An arginine on one of the target's helices, with a lysine beside it, gave this site a distinctly positive patch amid hydrophobic side chains. The target was a LuxR family transcriptional regulator from Cytophagia, possibly one domain of the full protein, and the binder was a 115-residue nanobody. All structures and binding effects described here came from computer models of the interface, and none was measured.

Target sequence: MKKRILVVDDEVIIADDLCSTLNGLGYDALEPALSYKQAIDMLSTETVDLAILDINLGGRKTGMDVAEYIQEALEIPFIYLSSHTDTKTLELAKNTMPYAYLVKPYGASDVMAAIEIAFNNQKRYSENKGNIDTEQIPSLTAMEKVVIRKISENLSTKEIAEQLFISESTVKNHRHNICVKLDLAPGTHSLLKWVMENNQYIQ

Starting nanobody, numbered sequentially rather than by an antibody scheme: EVQLVESGGGLVQAGESLRLSCAASGSILGFEDVGWYRQPPGKQREGVAAIFDGVLTVYAESVKGRFAISKANAKNTVYLQMNSLRPEDTAVYYCKVTEGKLSYWGQGTQVTVSS

The two are predicted to dock like this:
């Protein structure tokens, strides 16, 4: 079954060329959307497995606005089209957390690689589903937030210590301090249980 | 797939500085953790510096105050600024990116510090 890909680019020749490239690679390129409104209409009415978004759409709304809609309404990956002259726009775009970038000028192999990266990142994100967003938990230090995330990634105290360049006893101290701050009973199982129970709040 | 290419190594005298670069294929914005490791001659690979969650920097005790790790997101590049180099800093330096339990390593760049 072919993956259905929406190209969003206000430049018809570029959009058509990219769609032809996608079809030649074995994807199902949908009729391209040439504006923000067309993109939203297509995304709301068609099954789309991945979107390729030019950042500049020639109007008030940008490809980043399309990405925002995708993030709020859908759970599909998206890729930005970029050029070397769009450095200011690229800095703004990084805040939307794209699954990959496709840099102009590009060939068919670049397109295939970007799409494969985007789907692979979606798969890893889905496998890591439920990572805890600790920014909402007051009084946790940056180290404590990292320790919590590593626990949610199923890392042992030894593995965490190795990754963070600290001793296992220091990791155990961080786990203890986290338990105190979360008002949990002392012990390894209390924190692990809390982490597993709170994975669902990240969704 | 992520590919990592280190550069900036070389031969220097003690007290000098070097800046290592690690260029990543793909976006390092999608990778959780990035860092530098080193393997001194005849020893096991050891951690040098890392960034976690984009905000937590960690350093091995032997390099604190001398080395600084940084990221240039727009260039998909991680840097290691190494100041006040000592002969014991001689090693092959490796860039590493982690995603959960998965690790991606570069091929390494040699740093040699003569006295």
């Amino acid at each position: 079954m072919k993956k259905r890909i929406l190209v969003v680019d206000d430049e018809v020749i570029i959009a058509d060329d990219l769609c032809s490239t996608l079809n030649g690679l074995g994807y199902d390129a949908l009729e391209p959307a040439l504006s923000y409104k067309q993109a939203i209409d297509m995304l709301s009415t068609e099954t789309v497995d991945l979107a390729i978004l030019d950042i500049n759409l020639g109007g008030r709304k940008t490809g980043m606005d399309v990405a925002e809609y995708i993030q709020e309404a859908l759970e599909i990956p998206f890729i930005y089209l970029s050029s070397h002259t769009d450095t200011k726009t690229l800095e703004l775009a990084k805040n939307t957390m794209p699954y990959a970038y496709l840099v102009k000028p590009y060939g068919a192999s670049d397109v295939m690689a970007a799409i494969e990266i985007a789907f692979n990142n979606q798969k890893r994100y889905s496998e890591n589903k439920g990572n805890i967003d600790t920014e909402q938990i007051p009084s946790l230090t940056a180290m404590e937030k990292v320790v919590i995330r590593k626990i949610s990634e199923n890392l042992s105290t030894k593995e965490i210590a190795e990754q963070l360049f600290i001793s296992e006893s220091t990791v155990k101290n961080h786990r203890h301090n986290i338990c105190v701050k979360l008002d949990l009973a002392p012990g390894t199982h209390s924190l692990l249980k809390w982490v597993m129970e709170n994975n669902q709040y990240i969704q | 797939e992520v590919q990592l290419v280190e550069s900036g190594g070389g031969l220097v005298q003690a007290g000098e500085s070097l800046r290592l670069s690690c260029a990543a294929s793909g976006s390092i914005l999608g990778f959780e953790d990035v860092g530098w490791y080193r393997q001194p001659p005849g020893k096991q690979r050891e951690g040098v510096a890392a960034i976690f969650d984009g905000v937590l920097t960690v350093y091995a005790e032997s390099v604190k105050g001398r080395f600084a790790i940084s990221k240039a997101n727009a260039k998909n590049t991680v840097y290691l600024q190494m100041n006040s180099l000592r002969p014991e800093d001689t090693a092959v330096y490796y860039c590493k990116v982690t995603e959960g339990k998965l690790s991606y390593w570069g091929q390494g760049t040699q740093v040699t510090v003569s006295s």

That arginine, Arg149, formed salt bridges with the nanobody's Asp33 in CDR1 and Asp53 in CDR2, and Asp33 also paired with the neighboring Lys150. The binder's Phe52 and Leu56 lay against the hydrophobic surface around the target's Val146, while its Tyr37, Ala50 and Val58 gathered around the target's Phe165. In CDR3, Lys101 reached the target's Glu159. Each candidate was made from, and compared with, the best design so far, called the baseline.

The first candidate, F52H in CDR2, was favored by the calculation. Phe52 had rested against the target's Val146, Lys150, Gln163 and Leu164. In a shifted pose, histidine kept those contacts and added hydrogen bonds to Lys150 and the backbone of Gln163. A ring with polar nitrogens probably suited this partly polar pocket better than a purely hydrocarbon one. His52 entered the baseline.

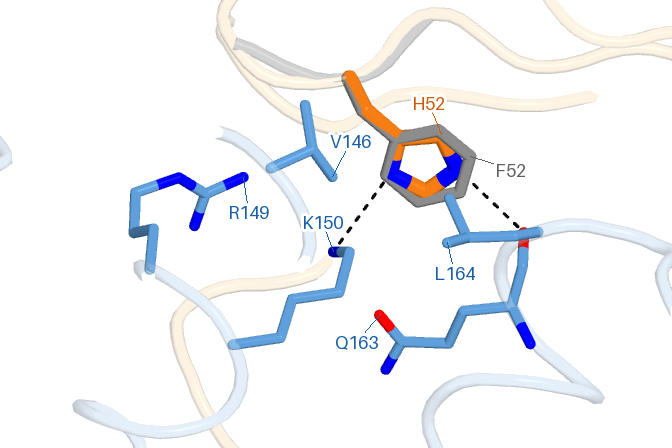
F52H near the target's Val146, Lys150, Gln163 and Leu164, with the old side chain in gray, the new one in orange and target residues in blue. Throughout, dashed lines are the polar contacts of just the one model drawn; the description keeps to bonds found in a majority of the models.

With T57I, also in CDR2, predicted affinity stayed about level. The binder moved, but neither threonine nor isoleucine made lasting contact with the target, so the added hydrophobic surface apparently had nothing to cover. The mutation was not kept.

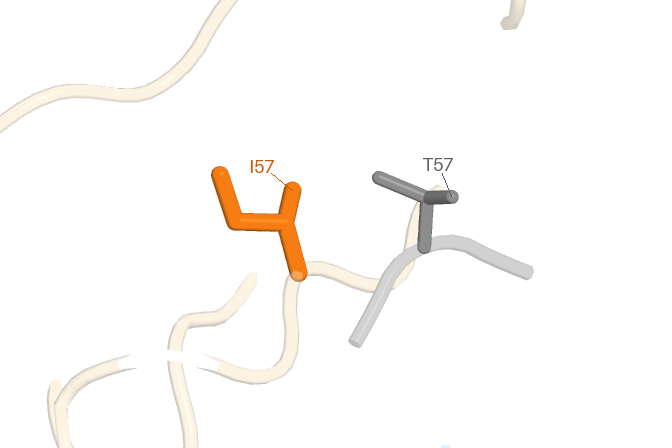
T57I, with no target residue near enough to be drawn.

Predicted affinity rose when E32P in CDR1 was combined with Y59F in CDR2. The pose changed, and Pro32 leaned against the target's Arg149, whereas Glu32 had had no steady partner. Position 59 only grazed the target's Phe165, with or without its hydroxyl. Proline may have stiffened the loop while covering part of the arginine, but this candidate could not separate the two contributions. Both mutations were carried forward.

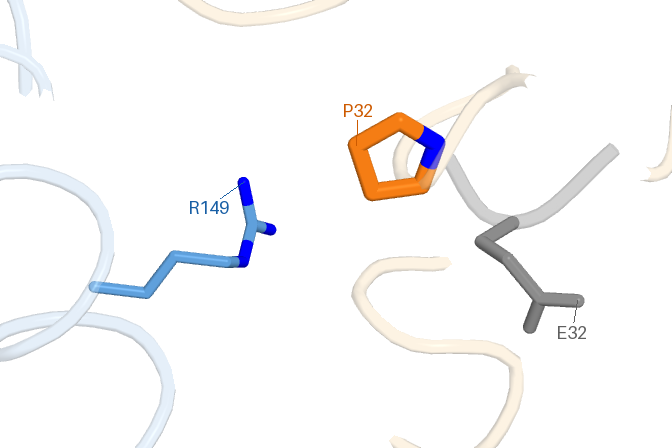
E32P beside the target's Arg149.

The calculation favored T57I together with K101R in CDR3. Arg101 retained the lysine's contact with the target's Leu155 and its salt bridge to Glu159, and added a hydrogen bond to the backbone of Asn154, as a broad guanidinium group readily can. The binder also repositioned, bringing Ile57 against the target's Ser44 and Glu46, with a backbone hydrogen bond to Thr47. Nearby, the binder's Gly54, Val55 and Leu56 met the target's Glu75, Ile76 and Thr47, respectively.

CDR2 thus engaged a second patch of the target. T57I alone had made no difference on an earlier baseline, but K101R was not tested alone, so the gain belonged to the pair. Both joined the baseline.

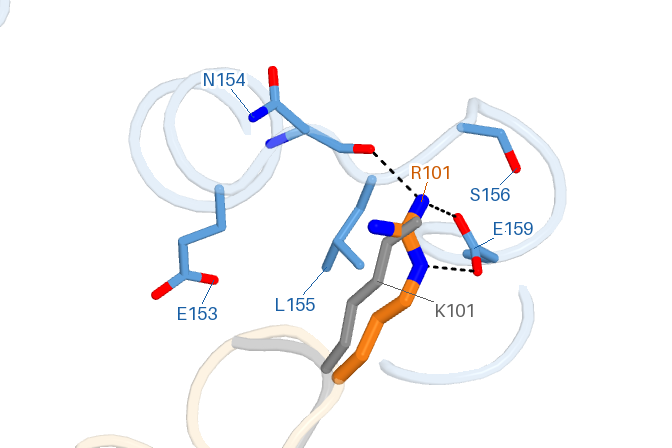
K101R near the target's Asn154, Leu155 and Glu159.

Pairing V58T in CDR2 with E99R in CDR3 left predicted affinity essentially unchanged. Thr58 exchanged valine's contact with the target's Phe165 for contact with Leu164 and a hydrogen bond to its backbone. Arg99 removed a like-charge pairing with the target's Glu153 but hardly reached that residue. Meanwhile, the binder's His52 lost its hydrogen bonds and its Asp33 came close to Glu153. Gains and losses may have canceled, and neither mutation was retained.

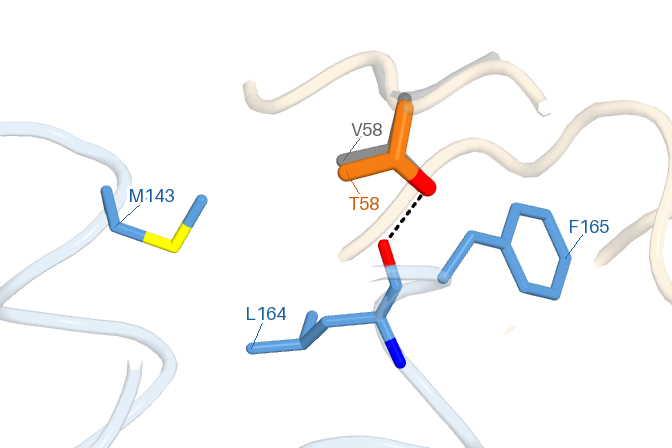
V58T near the target's Met143, Leu164 and Phe165.

G30L in CDR1 was neither favored nor disfavored. Neither residue engaged the target at that position. Elsewhere, the backbone of the binder's Asn73 and Ala74 gained hydrogen bonds to the target's Glu72, and its Leu56 lost touch with Ala142, to no net effect. Gly30 stayed.

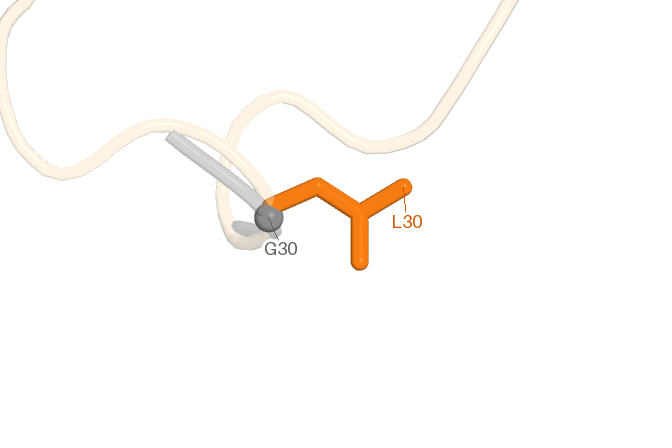
G30L, with no target residue within drawing range.

Restoring the original tyrosine through F59Y lowered predicted affinity. In the baseline, Phe59 had come to rest on the target's Thr45, but Tyr59 merely brushed Phe165. The binder shifted, and its residues 54 to 56 lost their contacts with the second patch. The hydroxyl was plausibly hard to accommodate in the arrangement that engaged this patch. Phe59 was kept, now supported by a single-mutation comparison.

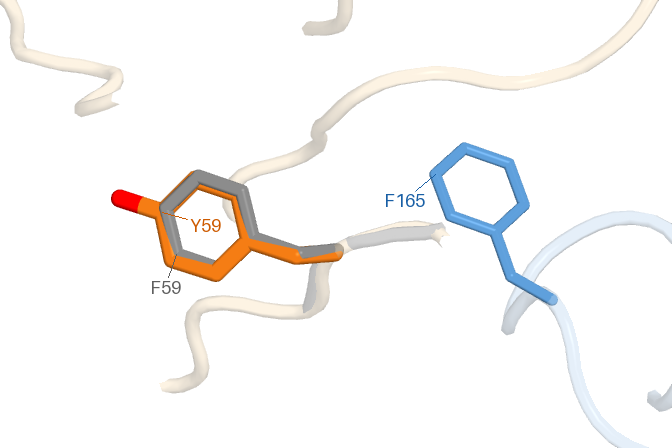
F59Y beside the target's Phe165.

The combination of F59T and the CDR3 mutation G100N was strongly disfavored. Thr59 lost the contact with the target's Thr45, and residues 54 to 56 again left the second patch as the binder moved. The backbone of Gly100 had hydrogen-bonded to the target's Glu153 and Gln163, whereas Asn100 only skimmed Glu153. Losing the ring or crowding a close backbone approach could each have been costly. Both mutations were discarded.

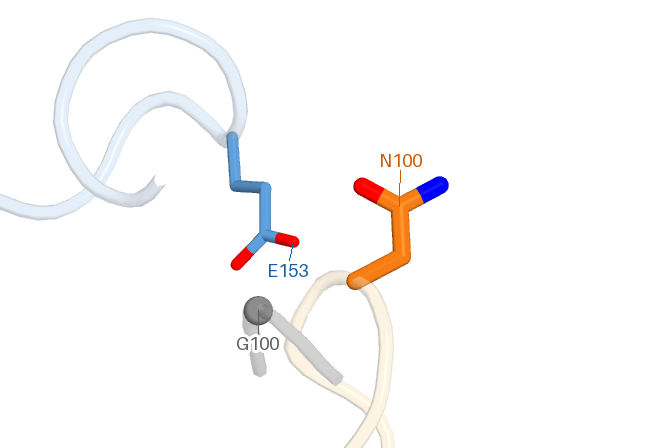
G100N beside the target's Glu153.

Tested alone, E99R made little difference to predicted affinity. It again removed the negative charge near the target's Glu153, yet the arginine formed no salt bridge in return. The apparent repulsion had probably cost little, and the baseline kept Glu99.

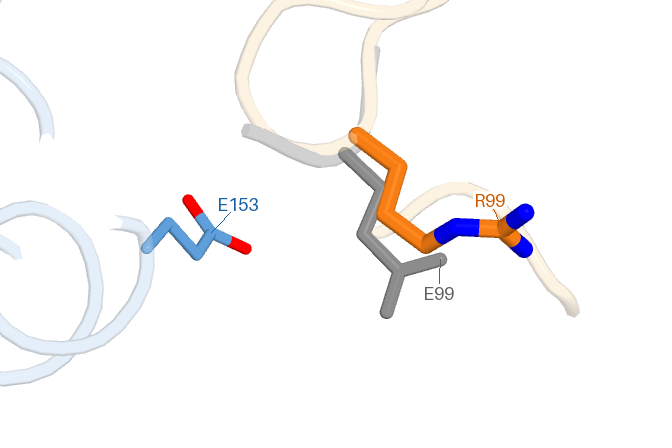
E99R beside the target's Glu153.

I57L in CDR2 raised predicted affinity. Leucine preserved the contacts with the target's Ser44 and Glu46 and the backbone hydrogen bond to Thr47, and it also reached Thr45. It branches farther from the backbone than isoleucine does, which may have fitted this surface better. The binder's Asn73 and Ala74 also bonded to the target's Glu72, though the same bonds had accompanied G30L without a net gain. Leu57 was adopted.

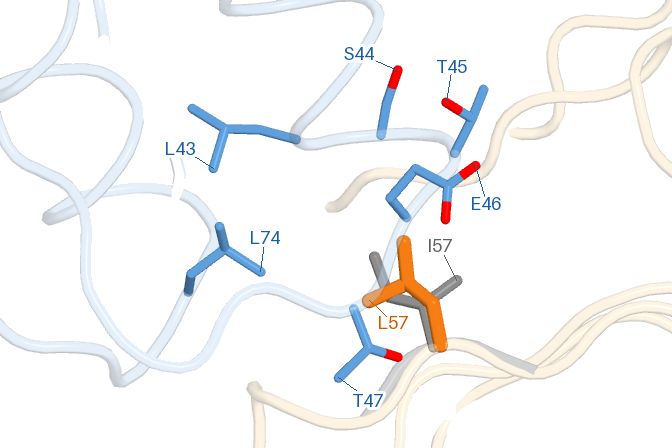
I57L along the target's Ser44, Thr45, Glu46 and Thr47.

Predicted affinity fell sharply with P32E and F59L together. The baseline had placed Pro32 against the target's Arg149 and Phe59 against Thr45, but this candidate could not be placed reliably on the target. With no trustworthy new contacts to inspect, the loss could not be assigned to either mutation, and both were dropped.

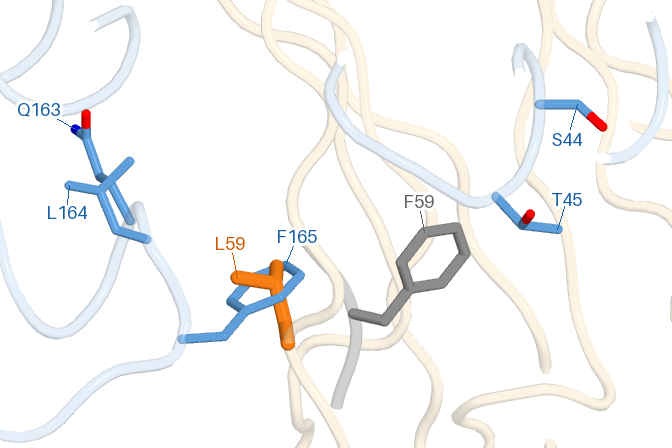
F59L laid onto the baseline's pose, near the target's Ser44, Thr45 and Phe165.

L56G with F59L, both in CDR2, was also heavily disfavored and gave no dependable model of the complex. Leu56 had covered the target's Ala142, Met143 and Val146, which glycine has no side chain to do. However, F59L was common to this candidate and the previous one, so it could have accounted for much of both losses. The baseline stood.

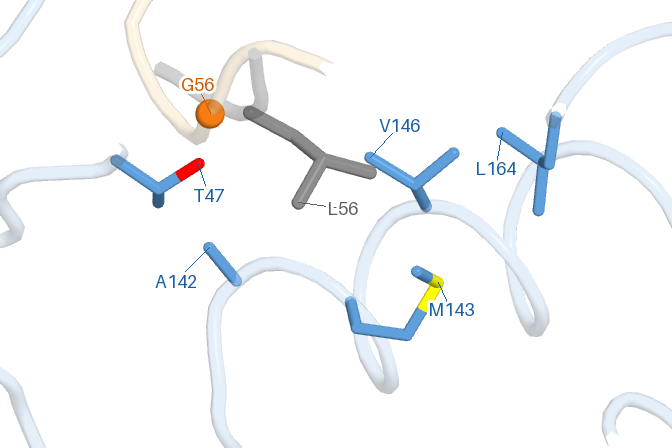
L56G laid onto the baseline's pose, near the target's Ala142, Met143 and Val146.

The calculation disfavored G54T in CDR2. Threonine kept glycine's backbone hydrogen bond with the target's Glu75 and added both a further hydrogen bond and side-chain contact there, while the binder's Val55 lost its own contact with Glu75. These changes did not clearly explain the decline. The loop may have needed a backbone conformation that comes more easily to glycine, which was retained.

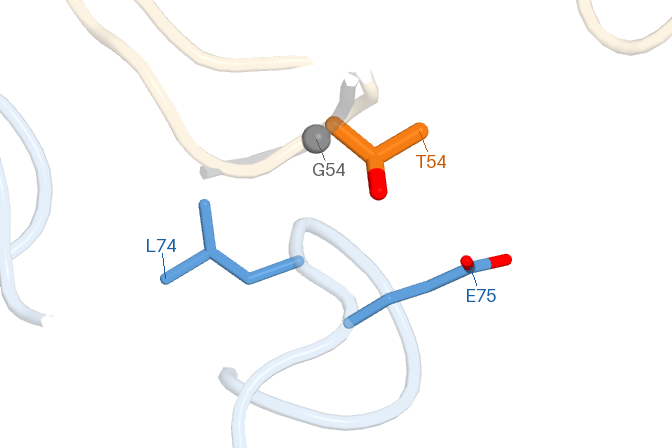
G54T near the target's Leu74 and Glu75.

D53P in CDR2 brought a large fall in predicted affinity. Asp53 had lain against the target's Val146 and Arg149 and formed a salt bridge with the arginine. Proline removed the charge and constrained the backbone, and either change might have mattered, but the modeled complex was too uncertain to show which. It was not carried forward.

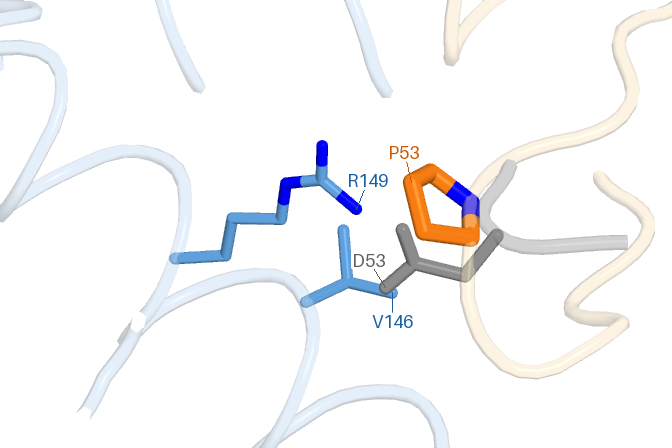
D53P near the target's Val146 and Arg149.

For L29N in CDR1 with L57R in CDR2, predicted affinity went down. Position 29 had no steady target contact before or after. Arg57 lost all of leucine's contacts along the target's Ser44 to Thr47, and in the altered pose the binder's Gly54 and Val55 left Glu75 and Ile76. This suggested a poor fit for a long, charged side chain at 57, although an effect of L29N on loop shape could not be excluded. Neither was kept.

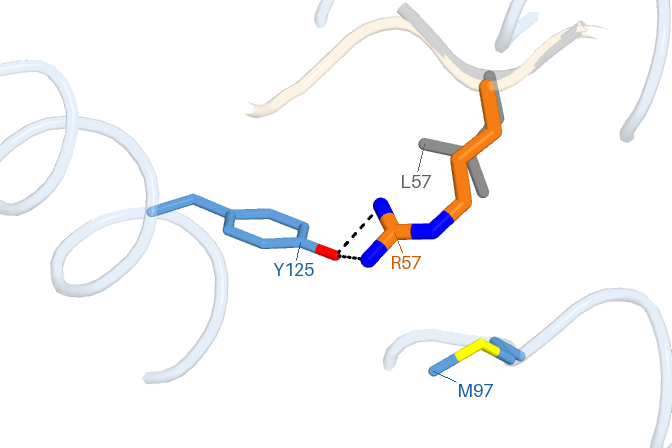
L57R, with the old binder laid onto the new pose and the target's Met97 and Tyr125 drawn.

Combining D53T with G100N cut predicted affinity steeply. Thr53 still touched the target's Val146 and Arg149 but could not form the salt bridge, and Asn100 again lacked glycine's backbone hydrogen bonds to Glu153 and Gln163. Either loss could have dominated, and the baseline was left as it was.

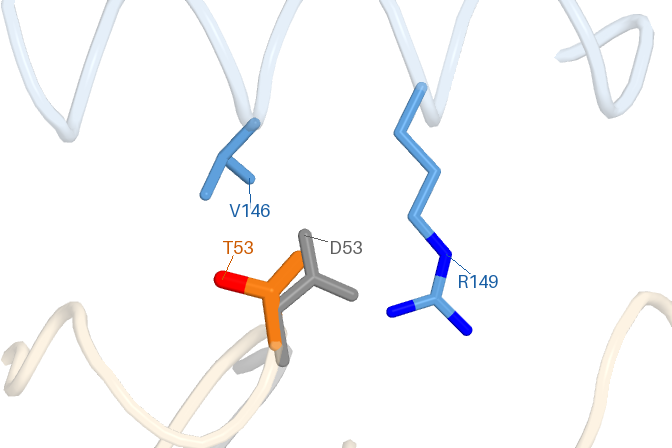
D53T near the target's Val146 and Arg149.

D53V on its own was strongly disfavored. Valine also maintained contact with the target's Val146 and Arg149 without supplying a charge. The binder's Asp33 lost its salt bridge to Arg149 as well, and its Gly100 lost the hydrogen bond to Glu153. Since proline, threonine and valine had all appeared in much poorer candidates, the likeliest reading was that Arg149 needed a negatively charged partner here. Asp53 remained.

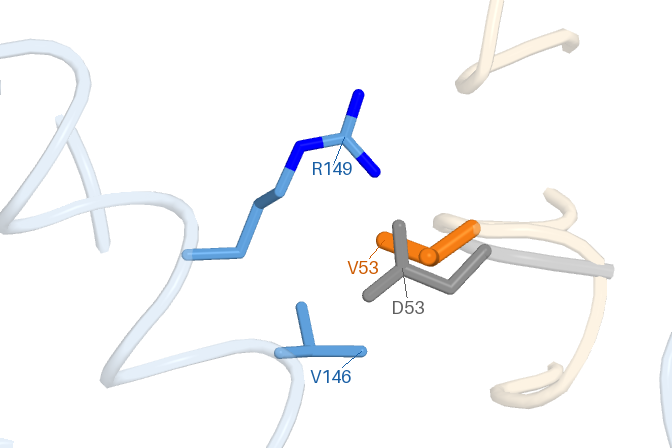
D53V near the target's Val146 and Arg149.

The best design overall was the I57L candidate, which differed from the starting nanobody by E32P, F52H, T57L, Y59F and K101R. Its predicted affinity was far higher than at the start, and its interface was modeled with confidence.

Final nanobody: EVQLVESGGGLVQAGESLRLSCAASGSILGFPDVGWYRQPPGKQREGVAAIHDGVLLVFAESVKGRFAISKANAKNTVYLQMNSLRPEDTAVYYCKVTEGRLSYWGQGTQVTVSS

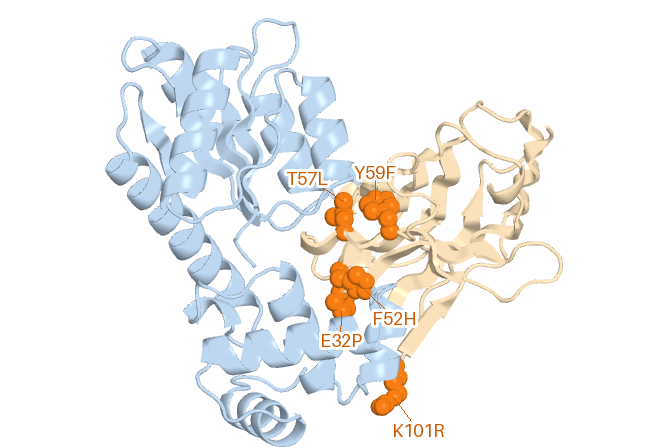
The final complex, with the target in pale blue, the binder in pale orange and the side chains that differ from the start as orange spheres.

The predictions favored a binder that answered the target's Arg149 and Lys150 with aspartates at 33 and 53, and placed a polar ring, His52, between Lys150 and Gln163. Hydrophobic cover came from the binder's Leu56 over Ala142, Met143 and Val146, and from its Tyr37, Ala50 and Val58 around Phe165. At the second patch, the calculation preferred leucine at 57 and phenylalanine at 59 near the target's Thr45, with glycine at 54 beside Glu75. In CDR3, Gly100 supplied backbone hydrogen bonds and a positive side chain at 101 met the target's Glu159. Arg101 and Pro32 both belonged to favored pairs, though their individual worth remained unknown.

The predictions argued most clearly against removing the charge at 53, replacing Gly54 with threonine or returning a hydroxyl to Phe59. Smaller side chains at 59, glycine at 56, arginine at 57 and asparagine at 100 appeared only in disfavored pairs and so called for caution. Added bulk at 30 and a reversed charge at 99, where the new side chains found no real partner on the target, brought no predicted benefit.